Researcher: The target is a ThiamineS protein from Methanococcales, possibly a single domain of it: MDLTIKFFAKCREDFGEGLKISIDLDEVSILKLIEILENDYNLQLKEDFENGKIIVSKDFEIVSSNDVIDKNSEIGIYPPVSGG

The starting binder is a nanobody, numbered sequentially along its chain rather than by an antibody scheme: DVQLVESGGGLVNPGGSLRLSCAASGRIEGIIMMGWFRQAPGKEREFVVAINVLGGTADAVSLEGRFTISRDNAKNTVYLQINSLRPEDTAVYYCASMEEETPASLIRPGAYSYWGQGTLVTVSS

Predicted starting complex, target first:
Amino acid sequence: MDLTIKFFAKCREDFGEGLKISIDLDEVSILKLIEILENDYNLQLKEDFENGKIIVSKDFEIVSSNDVIDKNSEIGIYPPVSGG
Amino acid sequence: DVQLVESGGGLVNPGGSLRLSCAASGRIEGIIMMGWFRQAPGKEREFVVAINVLGGTADAVSLEGRFTISRDNAKNTVYLQINSLRPEDTAVYYCASMEEETPASLIRPGAYSYWGQGTLVTVSS
């Protein structure tokens, strides 16, 4: 499947505007996607994801680690809202 | 060490296409990713596209899918296919290789240890 990864706010400074990536899988969990991005694409996201320092969306809806991507989708990567 | 040699640059008309090649030699078994960057006059090197050892690709969304990377493992060569060429694509195109994970993202030149000398692409106005 092909995924468009968009980075927002300070994440854009670290990772650019976005990347279109190809993954040879028919479906992937959010957690597995973060692992693939780090291990196979050198996008160092896993620690921040595990520590709640980034929020992930799929097609404009916030998702969590066990949610699944099963078609070509747009994935958003955001810092968390402040608040505490 | 890794040696990278780009070829295929030249003068092309707007709307045309061009295929660049990057032949890798030396200690190539350690390469985990190869990428293409470009540098227009007076600008910094800009990420274009990369391919990892699994054949997975990543391309900059800002380039609108006009740049495609492929690999021929038998020749240890990656290719950059550039379509729908525009005058703003005029730049020196560099091939680069990454041999180890780094804190720098794949879009940053600092993530890559070895670089070719570049090949010039000129799109006539």

Where do they meet?

Modeller: The nanobody's CDR2 runs alongside a target strand at Lys20 and Ser22 and reaches the helix bearing Asp40 and Tyr41. CDR3 spans target Glu13, Phe15, Leu19 and the Asn42 to Gln44 loop. Binder Met33 in CDR1 rests against Tyr41, and framework Phe47 and Val61 against Leu19. All structures and binding outcomes here are computed predictions, not measurements.

Researcher: I only have budget for mutants that improve binding. Does p.Ser105Arg + p.Arg108Lys qualify?

Modeller: It doesn't; predicted binding falls sharply. In CDR3, Arg105 keeps serine's contact with target Phe15 and adds a salt bridge to Asp14, while Lys108 retains the hydrogen bond to Glu13's backbone. Binder Thr102 loses its bond to Asn42, so the loop may be displaced, though neither edit can be singled out.

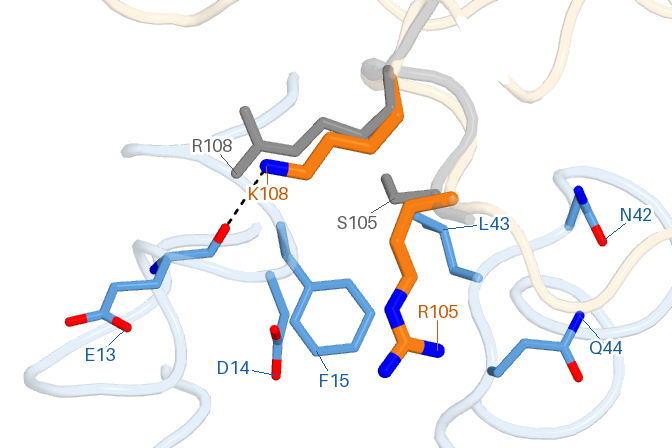
The p.Ser105Arg + p.Arg108Lys edits near target Asp14 and Phe15, with old side chains gray, new ones orange and target residues blue. These views use one predicted model apiece and draw its polar contacts as dashes; the text counts only contacts that most of the models share.

Researcher: Would p.Thr57Gly + p.Thr102Ser bind more weakly than the starting design, or more strongly?

Modeller: More weakly, the prediction says. Gly57 in CDR2 keeps the backbone pairing with target Ser22 but loses threonine's other hydrogen bonds to it. Ser102 in CDR3 only grazes Asn42 and Gln44, where threonine made backbone hydrogen bonds. Either loss could matter.

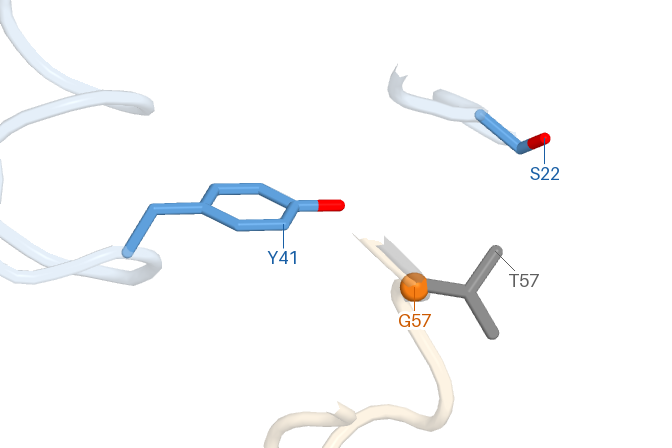
The p.Thr57Gly edit with target Ser22 and Tyr41.

Researcher: Is it correct that p.Ser105Trp + p.Ile107Tyr outperforms the starting design?

Modeller: Incorrect; it is predicted to underperform. Trp105 extends beyond target Phe15 to Phe7 and Leu43 through Leu45, hydrogen bonding to Gln44. Tyr107 bonds to Phe15's backbone but gives up isoleucine's contact with Leu19, and binder Arg108 lets go of Glu13. The large rings may crowd CDR3 despite touching more of the target.

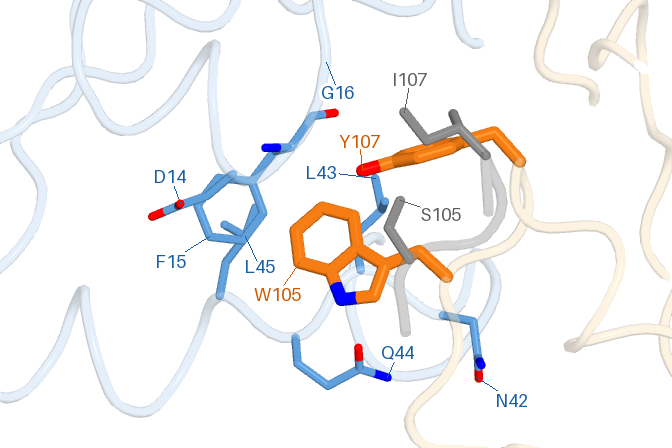
The p.Ser105Trp + p.Ile107Tyr edits with target Phe15, Leu43, Gln44 and Leu45.

Researcher: Evaluate the effect of p.Gly56Asp + p.Leu106Asn on affinity.

Modeller: Predicted affinity decreases greatly, and no reliable binding arrangement emerges. Gly56 in CDR2 only brushed target Ser22 and Tyr41, while Leu106 in CDR3 lay against Leu43. Aspartate could be repelled by nearby Asp40, and polar asparagine is a poor partner for a leucine, but both explanations are conjecture.

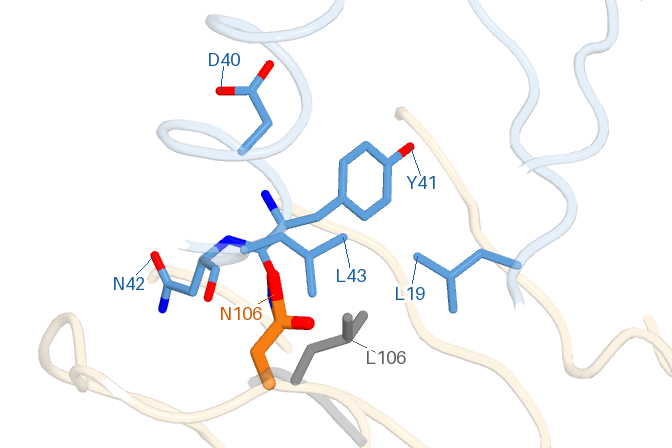
The p.Leu106Asn edit with target Leu19, Tyr41 and Leu43.

Researcher: Would p.Gly56Glu + p.Thr57Ser make the binder better?

Modeller: Probably not; it looks far worse in the prediction, again without a trustworthy placement. Serine removes a methyl group from the CDR2 residue that bonded to target Ser22, and glutamate puts another acid at 56. That recurrence suggests negative charge is unwelcome there, although both acids come with a second edit.

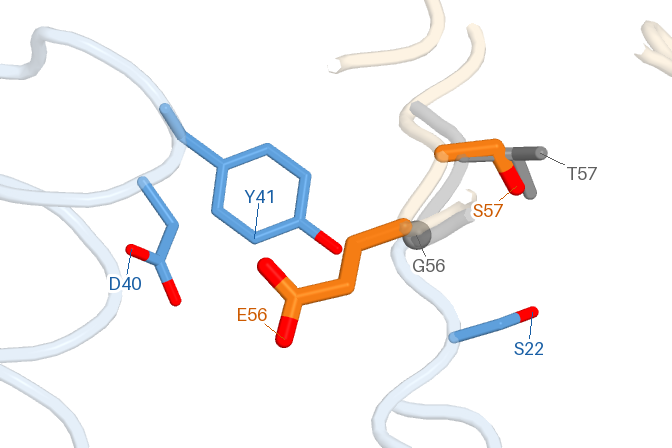
The p.Gly56Glu + p.Thr57Ser edits with target Ser22, Asp40 and Tyr41.

Researcher: True or false: p.Leu54Lys + p.Thr102Ser would boost affinity.

Modeller: True, predicted affinity goes up, and this becomes the best design so far. Leu54 in CDR2 hardly reached target Asp40, whereas lysine's positive tip forms a salt bridge with it. Ser102 this time preserves the backbone bonds to Asn42 and Gln44. The bridge is a plausible contributor, but the gain belongs to the pair.

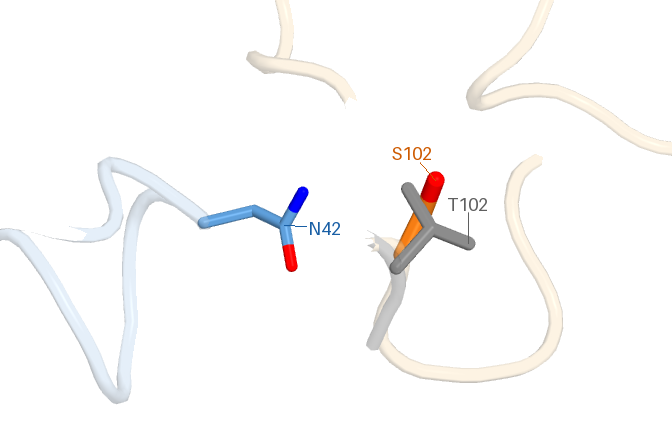
The p.Thr102Ser edit with target Asn42.

Researcher: Building on that, does p.Arg108Tyr earn a place in my budget?

Modeller: It doesn't; predicted binding goes down. Tyrosine, like arginine, hydrogen bonds from CDR3 to target Glu13's backbone, so the contacts don't explain the drop.

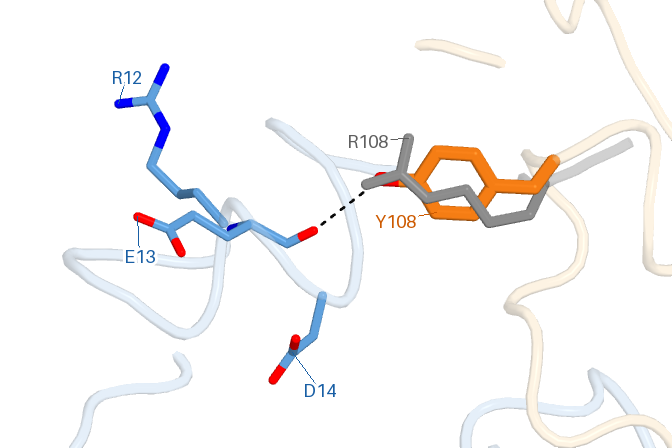
The p.Arg108Tyr edit with target Arg12, Glu13 and Asp14.

Researcher: Would p.Asp59Phe + p.Arg108Asn bind more weakly or more strongly than the best design so far?

Modeller: Probably neither; they are predicted to be roughly equal, so the edits aren't kept. Phe59 in CDR2 maintains the pairing with target Lys20, which uses only backbone atoms. Asn108 has no stable contact, but binder Ser105 gains a hydrogen bond to Asp14's backbone, perhaps compensating. Arginine at 108 therefore seems replaceable in some settings.

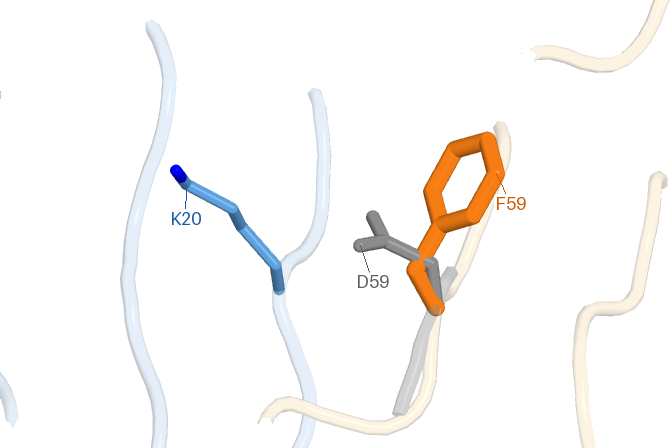
The p.Asp59Phe edit with target Lys20.

Researcher: Is it correct that p.Ile107Leu outperforms the best design so far?

Modeller: Correct; it is predicted to bind better and is carried forward. Isoleucine touched target Phe15 and Leu19, while leucine lies against Gly16 and Gly18. Branching farther from the backbone may suit the flat surface those glycines offer.

The change also spreads. Binder Ser105 gains a bond to Phe15's backbone, Ala58 meets Leu19 as Phe47 leaves it, and Thr57 trades its backbone bonds with Ser22 for one to Tyr41. The benefit may come from this broader reseating.

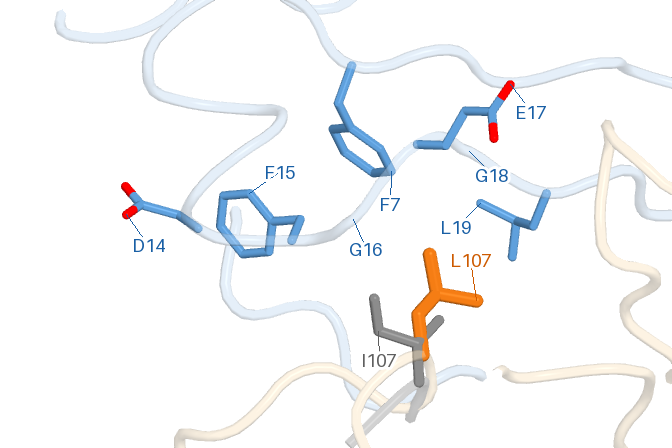
The p.Ile107Leu edit with target Phe15, Gly16, Gly18 and Leu19.

Researcher: What effect does p.Gly56Lys + p.Pro103Thr have on affinity?

Modeller: Predicted affinity increases, making this the best design so far. Lys56 lays its long side chain against target Tyr41, which glycine only skimmed, while binder Lys54 keeps its salt bridge to Asp40 but nestles less closely. In CDR3, Thr103 remains at the fringe near Gln44, as proline was. Positive charge at 56 fits the earlier trouble with acids, but removing proline could also help the loop settle.

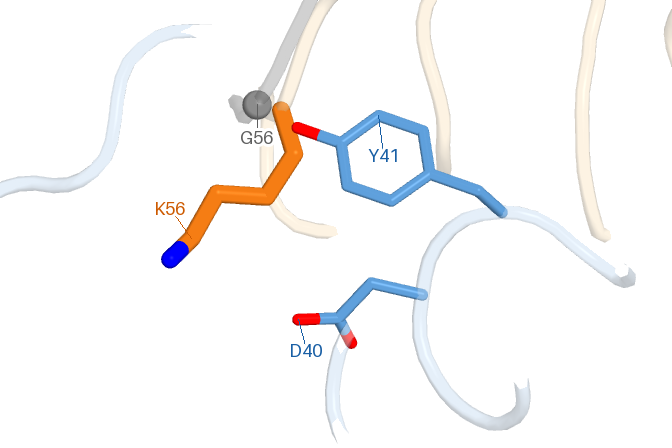
The p.Gly56Lys edit with target Asp40 and Tyr41.

Researcher: Would p.Met33Ile improve on that?

Modeller: Probably not; predicted binding looks unchanged, so methionine stays. Both side chains reach from CDR1 to target Tyr41, and a similarly sized hydrophobic group apparently serves equally well.

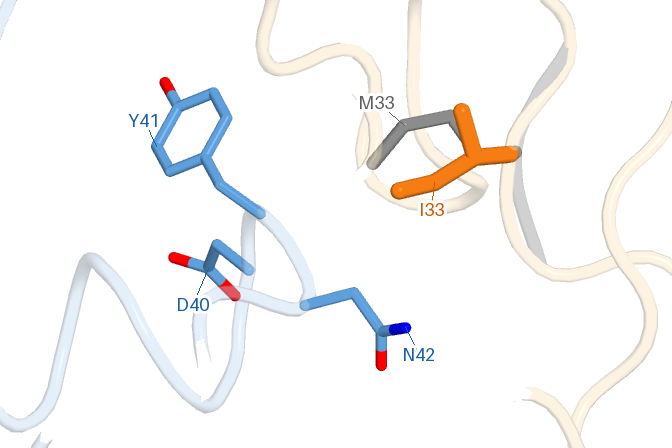
The p.Met33Ile edit with target Asp40, Tyr41 and Asn42.

Researcher: True or false: the reversion p.Lys54Leu would boost affinity.

Modeller: False; predicted affinity stays level, and lysine is retained. Leucine gives up the salt bridge and scarcely contacts target Asp40. The bridge thus seems to add little now, perhaps because Lys56 supplies positive charge nearby, and the earlier gain can't safely be credited to it.

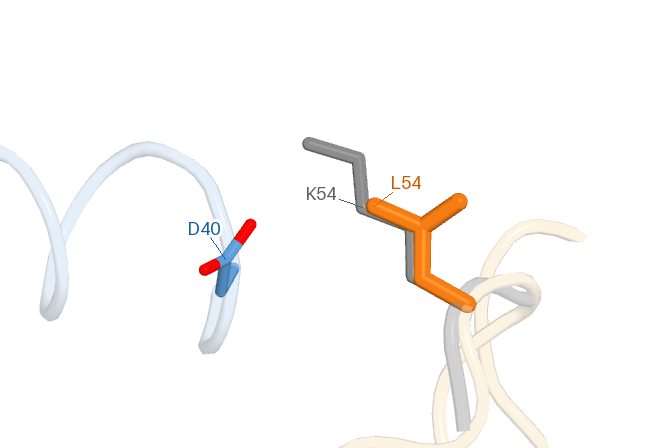
The p.Lys54Leu edit with target Asp40.

Researcher: Does p.Ala104Ser + p.Leu107Trp qualify for the budget?

Modeller: It doesn't; predicted binding drops steeply. Ser104 keeps alanine's backbone bond to target Asn42. Trp107 still touches Phe15 but swaps Gly16 and Gly18 for Leu19. Meanwhile binder Ala58 loses Leu19, Leu106 moves from Tyr41 toward Leu19, and Arg108 loses its bond to Arg12's backbone. Tryptophan's bulk is a likely culprit, though it isn't tested alone.

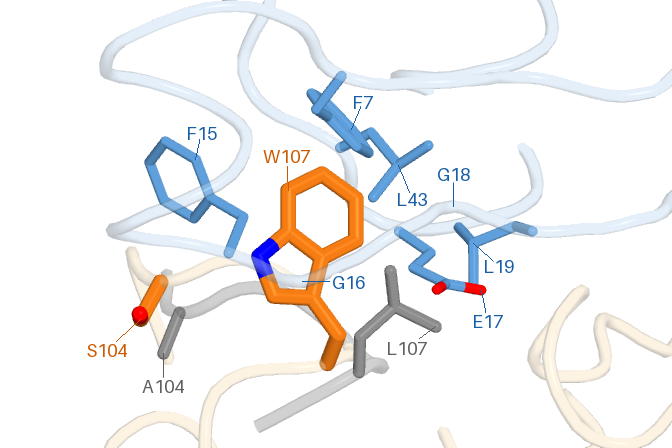
The p.Ala104Ser + p.Leu107Trp edits with target Phe15, Gly16, Gly18 and Leu19.

Researcher: Would p.Met33Tyr bind more weakly or more strongly than the best design so far?

Modeller: More weakly, according to the prediction. Tyrosine keeps the contact with target Tyr41 and adds a hydrogen bond to Asp40's backbone. However, binder Lys54 loses its salt bridge, and Lys56 and Thr57 both lose hold of Tyr41. The ring seems to displace CDR2 where methionine and isoleucine fit.

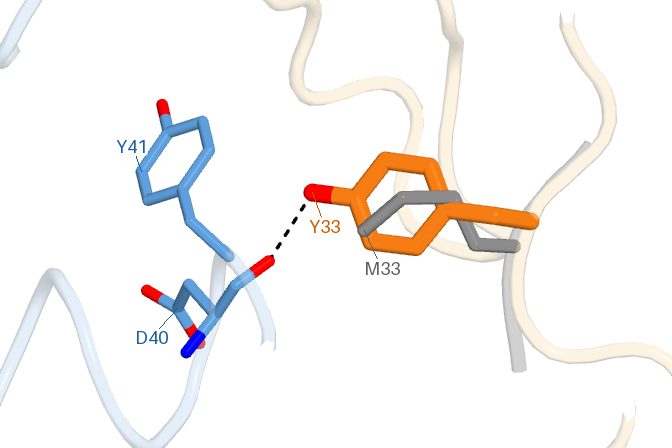
The p.Met33Tyr edit with target Asp40 and Tyr41.

Researcher: Is it correct that p.Met98Leu outperforms the best design so far?

Modeller: Incorrect; predicted performance is on par, and Met98 stays. Either residue sits against target Asn42 from the start of CDR3, suggesting that the contact doesn't depend on methionine's sulfur.

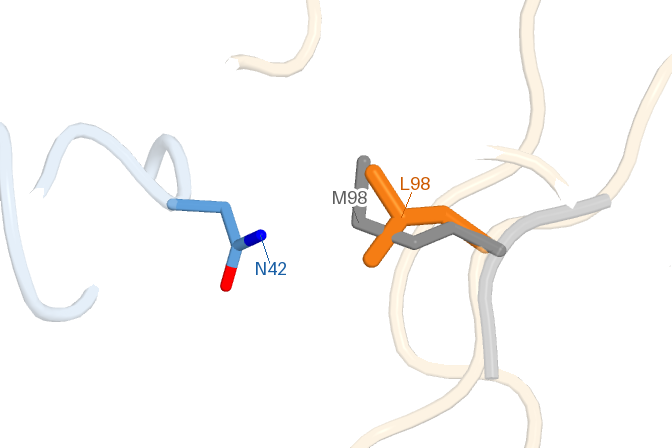
The p.Met98Leu edit with target Asn42.

Researcher: Evaluate p.Thr57Ile.

Modeller: It has no discernible effect on predicted affinity and isn't adopted. The backbone hydrogen bond to target Tyr41 survives, so threonine's hydroxyl appears dispensable in this arrangement. Isoleucine also retains the branching that glycine and serine lacked, though those appeared only in paired edits on the starting design.

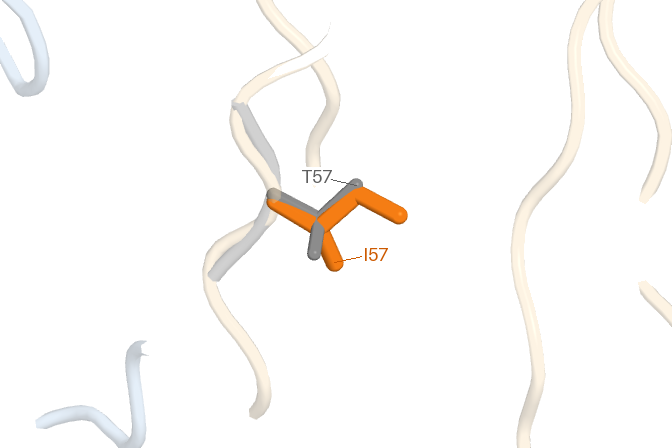
The p.Thr57Ile edit, with no target residue close enough to be drawn.

Researcher: Would p.Asp59Asn make the binder better?

Modeller: Probably not; the prediction looks the same, so aspartate remains. Asparagine keeps the backbone pairing with target Lys20, as phenylalanine did, and the negative charge seems unnecessary.

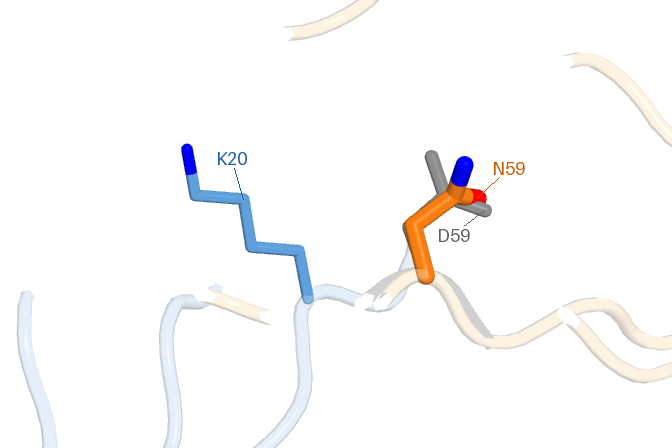
The p.Asp59Asn edit with target Lys20.

Researcher: Which design is best overall?

Modeller: The one carrying p.Leu54Lys + p.Gly56Lys + p.Thr102Ser + p.Pro103Thr + p.Ile107Leu. It is predicted to bind far better than the start, with a confidently modelled interface.

Its sequence is: DVQLVESGGGLVNPGGSLRLSCAASGRIEGIIMMGWFRQAPGKEREFVVAINVKGKTADAVSLEGRFTISRDNAKNTVYLQINSLRPEDTAVYYCASMEEESTASLLRPGAYSYWGQGTLVTVSS

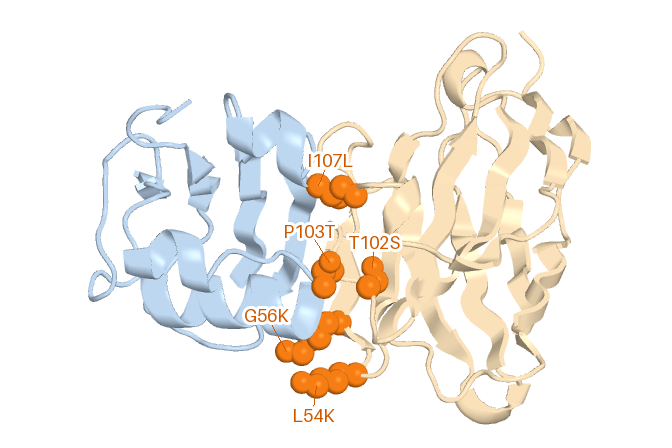
The whole final complex, with the target pale blue, the binder pale orange and side chains that differ from the start as orange spheres.

Researcher: What does this target want from a binder?

Modeller: The predictions favor modestly sized nonpolar side chains over its hydrophobic surface. Leucine at binder 107, covering target Phe15, Gly16 and Gly18, is the only gain traced to a single edit. Leu106 lies against Tyr41 and Leu43, and Ala58 and Val61 cover Leu19. Methionine or isoleucine suits 33, and methionine or leucine suits 98.

Backbone hydrogen bonds hold the edges: binder 57 to target Tyr41, 59 to Lys20, and 102 and 104 to Asn42, with some side-chain freedom at 57 and 59. The favored design also keeps a small serine at 105 beside Phe15, arginine at 108 by Arg12 and Glu13, and lysine at 56 against Tyr41, while lysine at 54 looks optional.

The predictions disfavor tyrosine at 33 or 108. From paired edits, they also caution against acids at 56, bulky residues at 105, aromatic rings at 107 and a polar residue at 106. An added salt bridge or hydrogen bond is no assurance of better predicted binding, especially when neighbouring contacts are lost.